How does a protein grip a surface where greasy side chains are interspersed with polar and charged ones? The site on this pseudouridine synthase from Gammaproteobacteria combines helices and loops, with aromatic rings, methionines and prolines alongside acids, amides and a histidine. A binder, here a nanobody, has to cover the nonpolar parts without stranding polar groups that would otherwise bond to water.

Target sequence: MSDVRYPALLRALQELKQQMQQQDLWSQVAPSEKALASTQPFCVDTLEFEQWLQFVMVPTFMRMMEQNLALPNQCDISPMAQHMWQQRYDTVQQQIKRIDTLISSGS

Starting nanobody: QVQLQESGGGSVQAGGSLRLSCVASGSTSGIIFMDWYRQAPGKQRELVAGINRAGSTNYGDFVKGRFTISRDNAKNTVYLQMDSLKPEDTAVYYCAALANIGIFDAKAYWGHGTQVTVSS

Co-folded model of the target and the binder:
Amino acid sequence: MSDVRYPALLRALQELKQQMQQQDLWSQVAPSEKALASTQPFCVDTLEFEQWLQFVMVPTFMRMMEQNLALPNQCDISPMAQHMWQQRYDTVQQQIKRIDTLISSGS
Amino acid sequence: QVQLQESGGGSVQAGGSLRLSCVASGSTSGIIFMDWYRQAPGKQRELVAGINRAGSTNYGDFVKGRFTISRDNAKNTVYLQMDSLKPEDTAVYYCAALANIGIFDAKAYWGHGTQVTVSS
């Protein structure tokens, strides 16, 4: 295992999915290929924030783990979540903060 | 990395107008949103208006068309035009920027705030 954070990250991503499902933020329908090809940060021009989480962030981390790639040393998605949702979806925002902390602790 | 400086606050009589300015400096190319928030004493901070890098705007429900956010990209400046001011608009108004700093990284930056006081 090339990064010791893999087991905890996998668990955190599974918990994020579960919380998003409970809040009706996890979709059965993927965005268009054009929307996913956005060059804007967080695909802010083409995706809702929950779509970016489900169809960009989660798959990117899963791919890194599948390919034994190094995880980033810095992650802070929480400011985006707070901006888009303010006080809504607190349990989902808590899971995002957990992922941020896990990745940013390094090692 | 992003510095925000508000100006234009002050005192005005009810029914009057004020124009707030927020100048962004530093690493501004990553800014996704620029927003105005306000906080009255004893109340939670609340969104007044926001503008994204594509120019789309949004407003808090209490604004009801009285305030207009706009920007001047050449000056890295966002404006809040506040018309038909009411005493309940009295608050400290904060500029905020949400910037992209990596593929999974966003950071919020806050100005120091500018006082707006609306007297009866």

All structures, and all verdicts on whether binding rises, falls or holds, come from computation rather than measurement. Each mutant is made from the best nanobody so far, called the template, and compared with it. Numbering runs sequentially along each chain, not by an antibody scheme.

## Mutant 1

What does tryptophan in place of Phe33, in CDR1, do?

Prediction: It is expected to help greatly. Phenylalanine packs against target Val44, Met80, His83 and Met84, whereas tryptophan keeps only the last two. In CDR2, however, Asn52 and Arg53 now reach target Val44, and Ala54 meets target Asp45, although binder Asp105 loses a hydrogen bond to the target's Asp76 backbone. The larger ring may reseat the nanobody so that CDR2 lies closer. This mutant becomes the template.

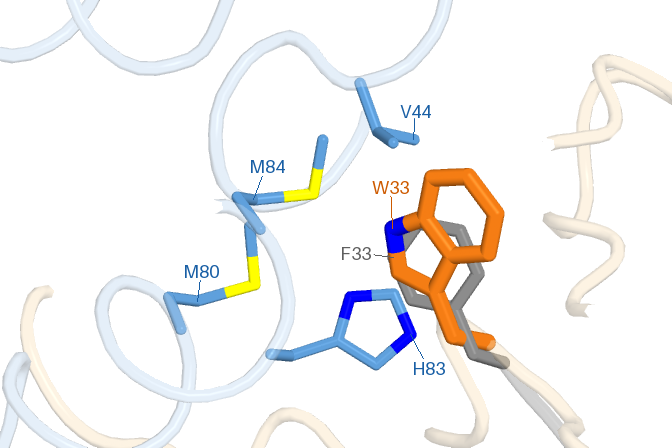
Tryptophan in place of Phe33 near target Val44, Met80, His83 and Met84, with the old side chain gray, the new one orange and target residues blue. Only one of the repeated predictions is pictured each time, with dashes for its possible hydrogen bonds; only those that persist from model to model count as bonds in the text.

## Mutant 2

How does tyrosine in place of Asp35, also in CDR1, fare?

Prediction: The predicted effect is strongly negative. Aspartate touches target His83 and hydrogen-bonds to it, but the mutant has no reliable modelled pose. This template may accommodate the bulky ring poorly, and Asp35 stays.

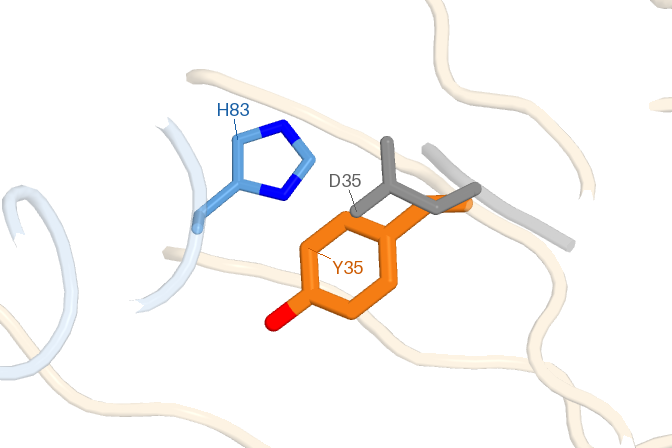
Tyrosine in place of Asp35, beside target His83.

## Mutant 3

What follows from leucine in place of Ile32, in CDR1?

Prediction: Expected binding is about the same. Leucine retains isoleucine's contacts with target Pro41 and Phe42 but misses Val44. Binder Arg53 leaves target Pro41, while Asp105 regains its hydrogen bond. Either isomer seems to suit this nonpolar loop, and the template keeps isoleucine.

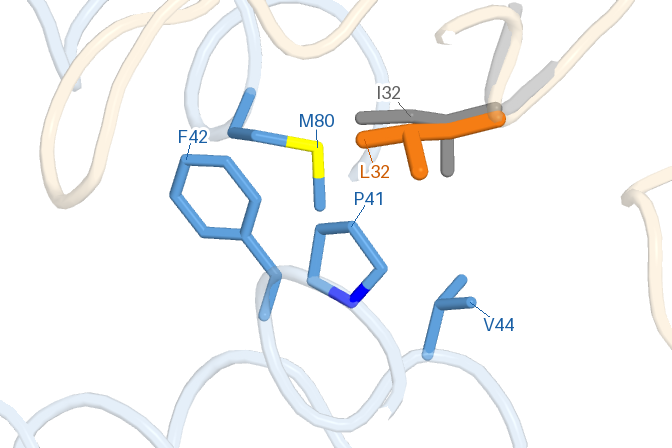
Leucine in place of Ile32, with target Pro41, Phe42, Val44 and Met80.

## Mutant 4

What if leucine in place of Ile32 and tyrosine in place of Asp35 join alanine in place of Asn100, in CDR3?

Prediction: Together they are expected to hurt badly. Leu32 trades target Val44 for Met80, and Ala100 touches target Phe42 as well as Pro41. Tyr35 rests on target His83 without aspartate's hydrogen bond; binder Tyr37 gains a bond to that histidine as Trp33 loses contact with it. These exchanges do not explain so large a drop, though the tyrosine edit also hurts alone on this template. None is kept.

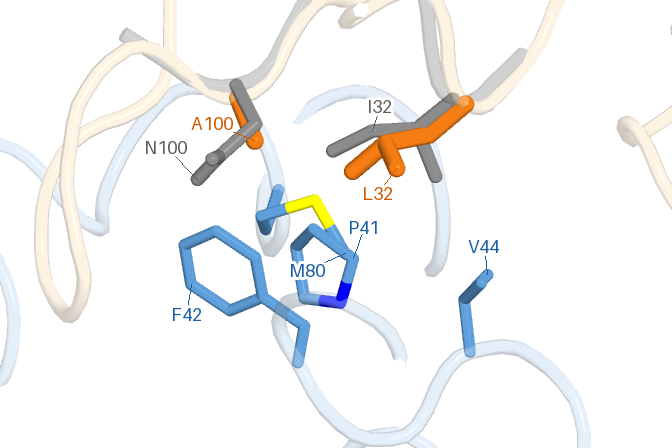
Leucine in place of Ile32 and alanine in place of Asn100, with target Pro41, Phe42, Val44 and Met80.

## Mutant 5

What does tyrosine in place of Trp33 bring?

Prediction: The predicted effect is negative, so tryptophan stays. Both residues lie against target His83 and Met84, so their partners do not explain the difference. Tryptophan's broader double ring may fill the space better.

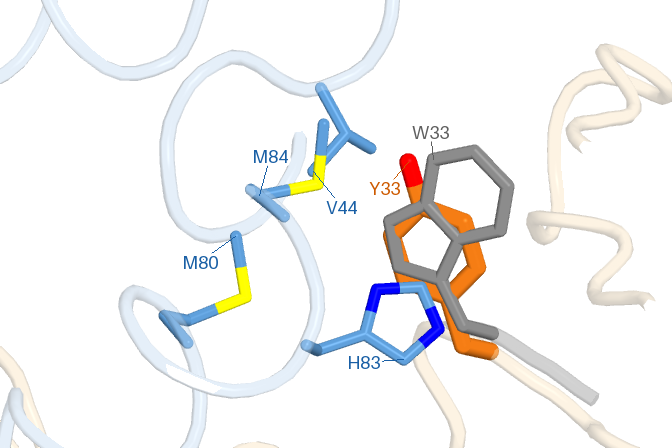
Tyrosine in place of Trp33, with target Val44, Met80, His83 and Met84.

## Mutant 6

How does phenylalanine in place of Trp33 combine with two CDR3 edits, leucine in place of Gly102 and glutamate in place of Ala106?

Prediction: The set is expected to hurt severely, and no dependable pose emerges. It reverses the helpful tryptophan edit and enlarges a glycine that has no steady target contact. It also puts an acid where alanine touches target Phe42 and bonds to the backbone of Asp76, itself acidic. Any of these could contribute, and all are dropped.

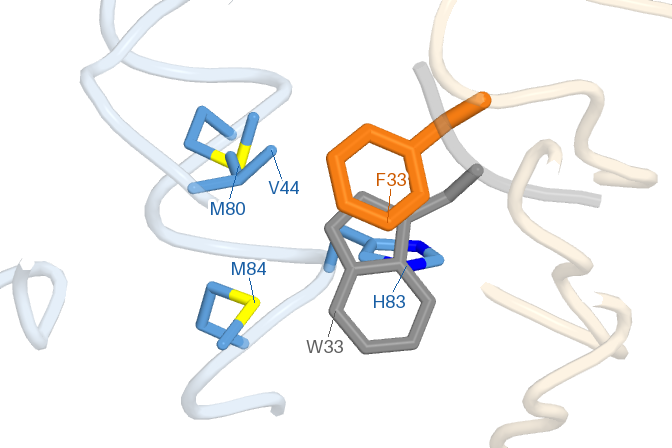
Phenylalanine in place of Trp33, with target Val44, Met80, His83 and Met84.

## Mutant 7

What comes of asparagine in place of Asp35 with, in CDR3, isoleucine in place of Leu98 and valine in place of Phe104?

Prediction: A large negative effect is predicted, with no trustworthy pose. In the template, which stands, Asp35 bonds to target His83 and Leu98 covers target Pro79, Met80 and His83. Phe104 nestles among target Trp52, Met57, Thr60, Phe61 and Ile77. Valine would probably underfill that largely hydrophobic pocket, but its share of the loss is not isolated.

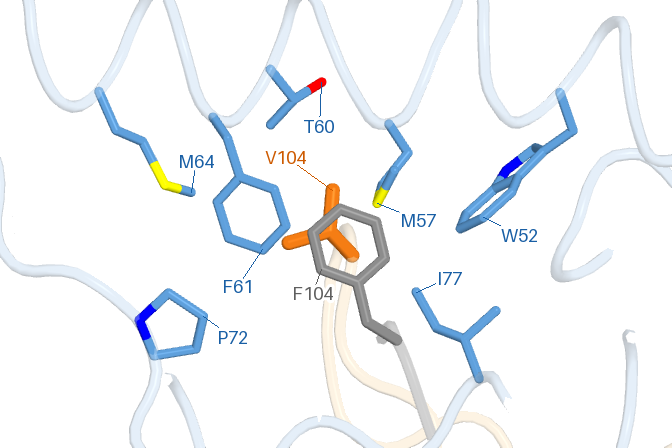
Valine in place of Phe104, among target Trp52, Met57, Thr60, Phe61, Met64, Pro72 and Ile77.

## Mutant 8

What is the effect of proline in place of Ala106?

Prediction: Proline is expected to hurt greatly, leaving the docking uncertain. Alanine packs against target Phe42 and makes a backbone-to-backbone hydrogen bond with target Asp76. Proline lacks an amide hydrogen and restricts the backbone, either of which could disrupt that pairing. Alanine remains.

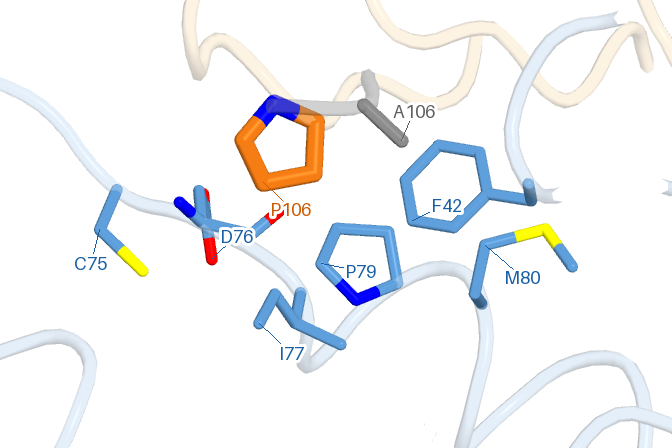
Proline in place of Ala106, laid onto the template's pose, with target Phe42, Cys75, Asp76, Ile77, Pro79 and Met80.

## Mutant 9

How does tryptophan in place of Leu98 turn out?

Prediction: The predicted effect is sharply negative, and no convincing complex forms. Leucine already sits against Pro79, Met80 and His83 on a target helix, perhaps leaving too little room for an indole ring. The template is unchanged.

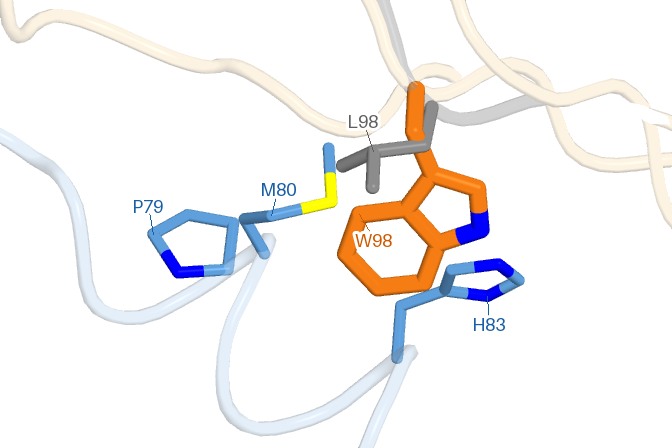
Tryptophan in place of Leu98, with target Pro79, Met80 and His83.

## Mutant 10

What about serine in place of Ala108, in CDR3?

Prediction: The expected effect is neutral. Alanine has no consistent target contact, and serine only grazes target Pro79, while binder Asp105 recovers its bond to the target's Asp76 backbone. A small hydroxyl seems tolerated at this edge, but the template stays as it is.

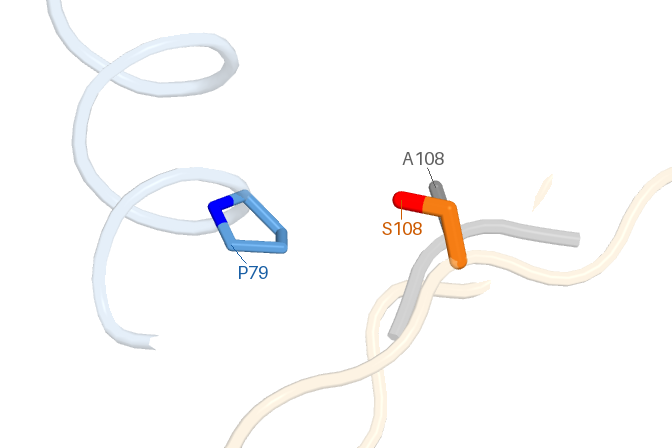
Serine in place of Ala108, beside target Pro79.

## Mutant 11

What happens with glutamate in place of Asp35?

Prediction: It is expected to hurt considerably and yields no reliable pose. The charge is conserved, but an extra methylene may carry the carboxylate beyond the spot where aspartate bonds to target His83. The edit is discarded.

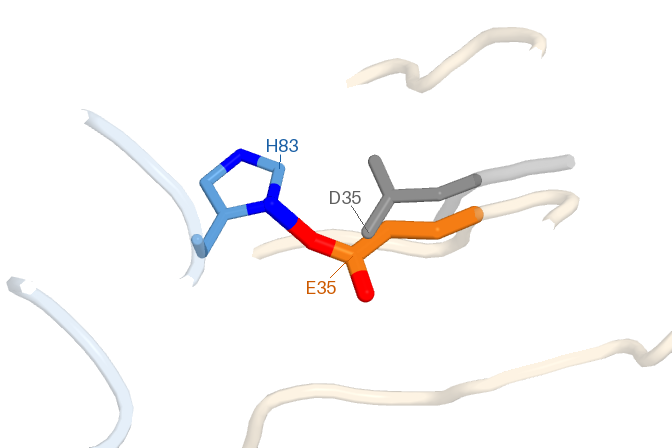
Glutamate in place of Asp35, beside target His83.

## Mutant 12

How do three CDR3 edits act together: alanine in place of Asn100, arginine in place of Ile101 and serine in place of Ala108?

Prediction: The predicted effect is positive, and all three enter the template. Ala100 keeps asparagine's contact with target Pro41. Arg101 brushes target Gln74 and Ser108 brushes target Pro79, where their predecessors make no steady contact. Such light touches hardly explain the gain. The serine is neutral alone, but credit cannot be assigned to any single edit.

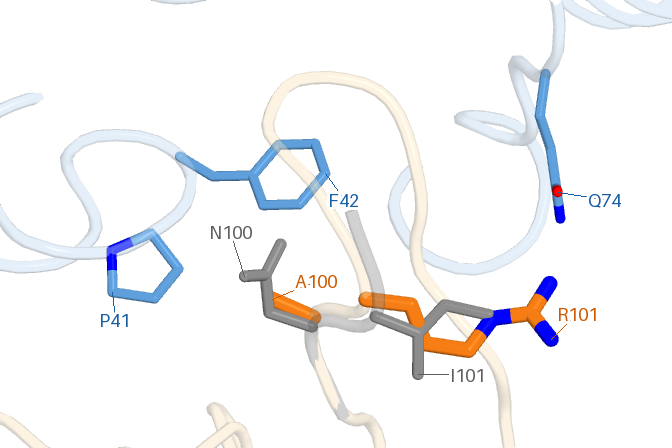
Alanine in place of Asn100 and arginine in place of Ile101, with target Pro41, Phe42 and Gln74.

## Mutant 13

What results from asparagine in place of Leu98, glutamate in place of Ala106 and tyrosine in place of Ser108?

Prediction: This trio is expected to hurt heavily, with no credible pose. Asparagine is more polar than the leucine covering target Pro79, Met80 and His83. Glutamate may crowd target Phe42 or repel Asp76, and tyrosine adds bulk where serine skims target Pro79. The causes cannot be separated, and none of the edits is retained.

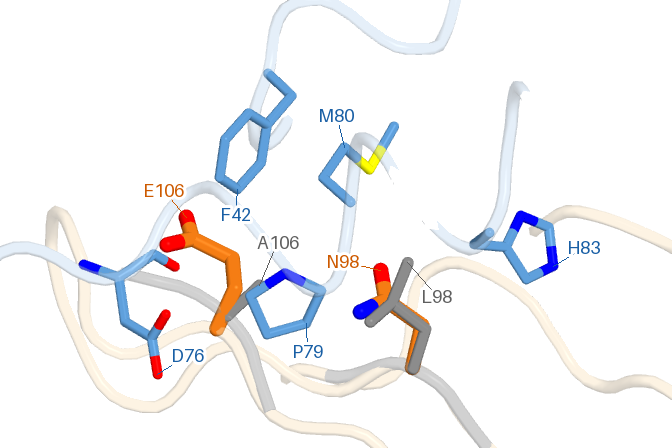
Asparagine in place of Leu98 and glutamate in place of Ala106, laid onto the template's pose, with target Phe42, Asp76, Pro79, Met80 and His83.

## Mutant 14

What does tyrosine in place of Asp35 do on the present template?

Prediction: Here it is expected to help, and it is carried forward. Tyr35 packs against target His83 without aspartate's hydrogen bond, while framework Tyr37 now touches and bonds to that histidine. Binder Trp33 shifts from target His83 to Val44, and Arg53 leaves target Pro41. Only the three CDR3 edits distinguish this from mutant 2, so the ring's value appears to depend on them. Ala100 is no guarantee, since mutant 4 has it too.

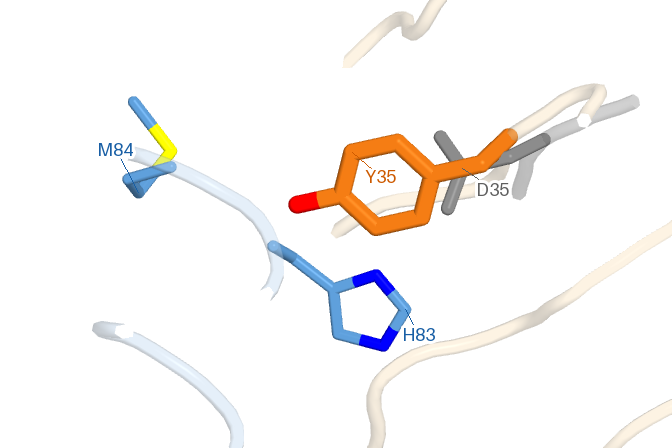
Tyrosine in place of Asp35, with target His83 and Met84.

## Mutant 15

How does serine in place of Ala106 compare?

Prediction: Little change is expected, and alanine is kept. Serine preserves the contact with target Phe42 and the backbone pairing with target Asp76. It adds another hydrogen bond to that backbone, as does binder Asp105. These bonds may merely repay the cost of shedding water.

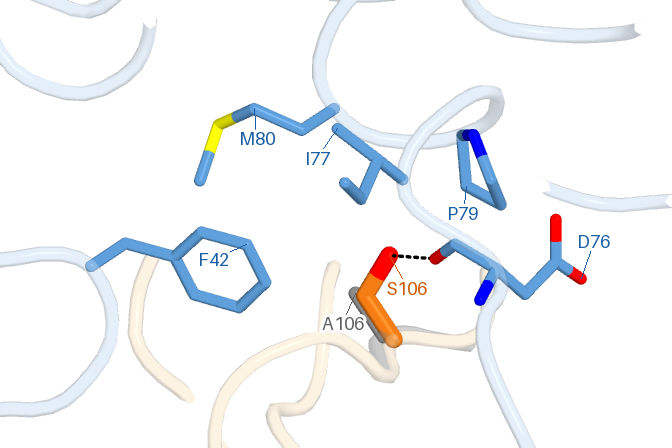
Serine in place of Ala106, with target Phe42, Asp76, Ile77, Pro79 and Met80.

## Mutant 16

What does isoleucine in place of Ala96, at the base of CDR3, do?

Prediction: The predicted effect is negligible. Both side chains scarcely reach target His83, suggesting a peripheral position. In the framework, Tyr37 gains packing and a hydrogen bond with target Gln86, while Trp110 loses target His83. The template stands.

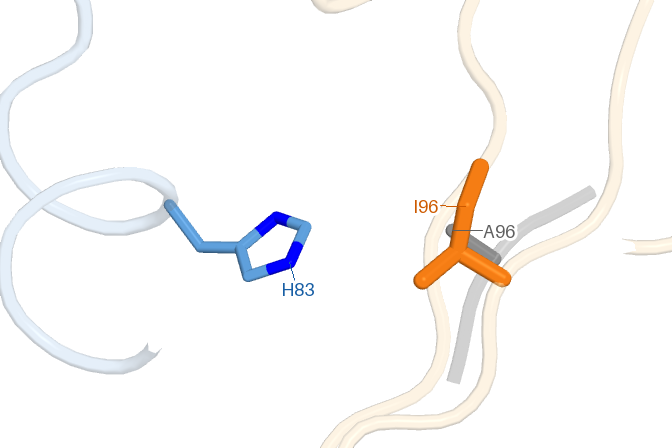
Isoleucine in place of Ala96, beside target His83.

## Mutant 17

What is the outcome of phenylalanine in place of Ile32, aspartate in place of Tyr35 and, in CDR3, threonine in place of Ile103?

Prediction: The combination is expected to hurt and is not adopted. Phe32 adds target Met80 to isoleucine's contacts, and Thr103, like its predecessor, only grazes target Phe42 and Trp52. Asp35 restores its bond to target His83, but binder Tyr37 leaves that histidine for Gln86. Undoing the tyrosine edit plausibly contributes, though the others may too.

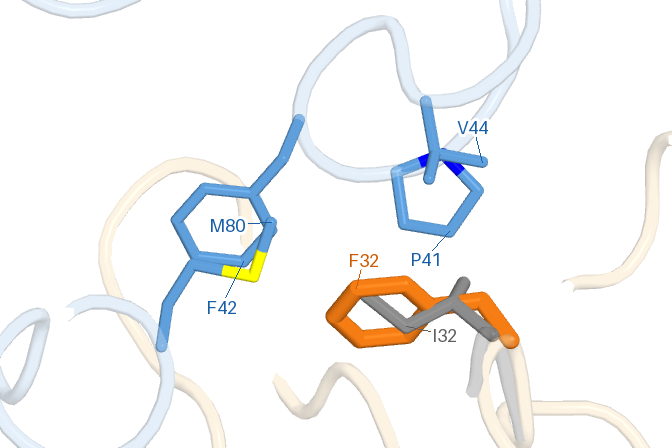
Phenylalanine in place of Ile32, with target Pro41, Phe42, Val44 and Met80.

## What the predictions favor

The best design is mutant 14, which differs from the start at Trp33, Tyr35, Ala100, Arg101 and Ser108. It has a confidently modelled interface and is predicted to bind far better than the starting nanobody.

Final nanobody: QVQLQESGGGSVQAGGSLRLSCVASGSTSGIIWMYWYRQAPGKQRELVAGINRAGSTNYGDFVKGRFTISRDNAKNTVYLQMDSLKPEDTAVYYCAALAARGIFDAKSYWGHGTQVTVSS

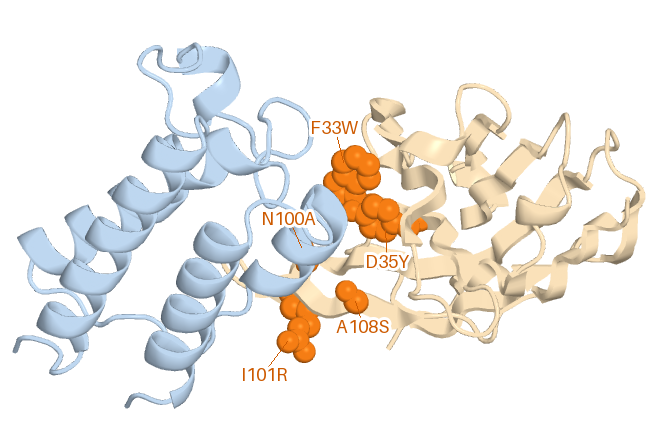
The whole final complex, with the target pale blue, the binder pale orange and side chains that differ from the start as orange spheres.

The predictions favor a CDR3 that fills the target's hydrophobic pocket and pairs with its backbone. Binder Phe104 sits among target Trp52, Met57, Thr60, Phe61 and Ile77, although it is never edited alone. It and Ala106 bond to the target's Asp76 backbone. Position 106 suits a small residue, alanine or serine, and position 98 suits leucine against target Pro79, Met80 and His83.

In CDR1, they favor isoleucine or leucine at 32, against target Pro41 and Phe42, and tryptophan over smaller rings at 33, beside target Val44 and Met84. Tyrosine at 35 is preferred only with the edited CDR3 (Ala100, Arg101 and Ser108); on the earlier template, aspartate fares much better. In the final model, binder Tyr35, Tyr37, Ser108 and Trp110 gather around target His83, while CDR2 meets target Gln40, Val44 and Asp45.

The predictions argue against proline at 106, tryptophan at 98 and glutamate at 35. Glutamate at 106 and valine at 104 are also suspect, though seen only in combinations. Extra contacts alone do not ensure better predicted binding, and an edit's value can reverse when the rest of the binder changes.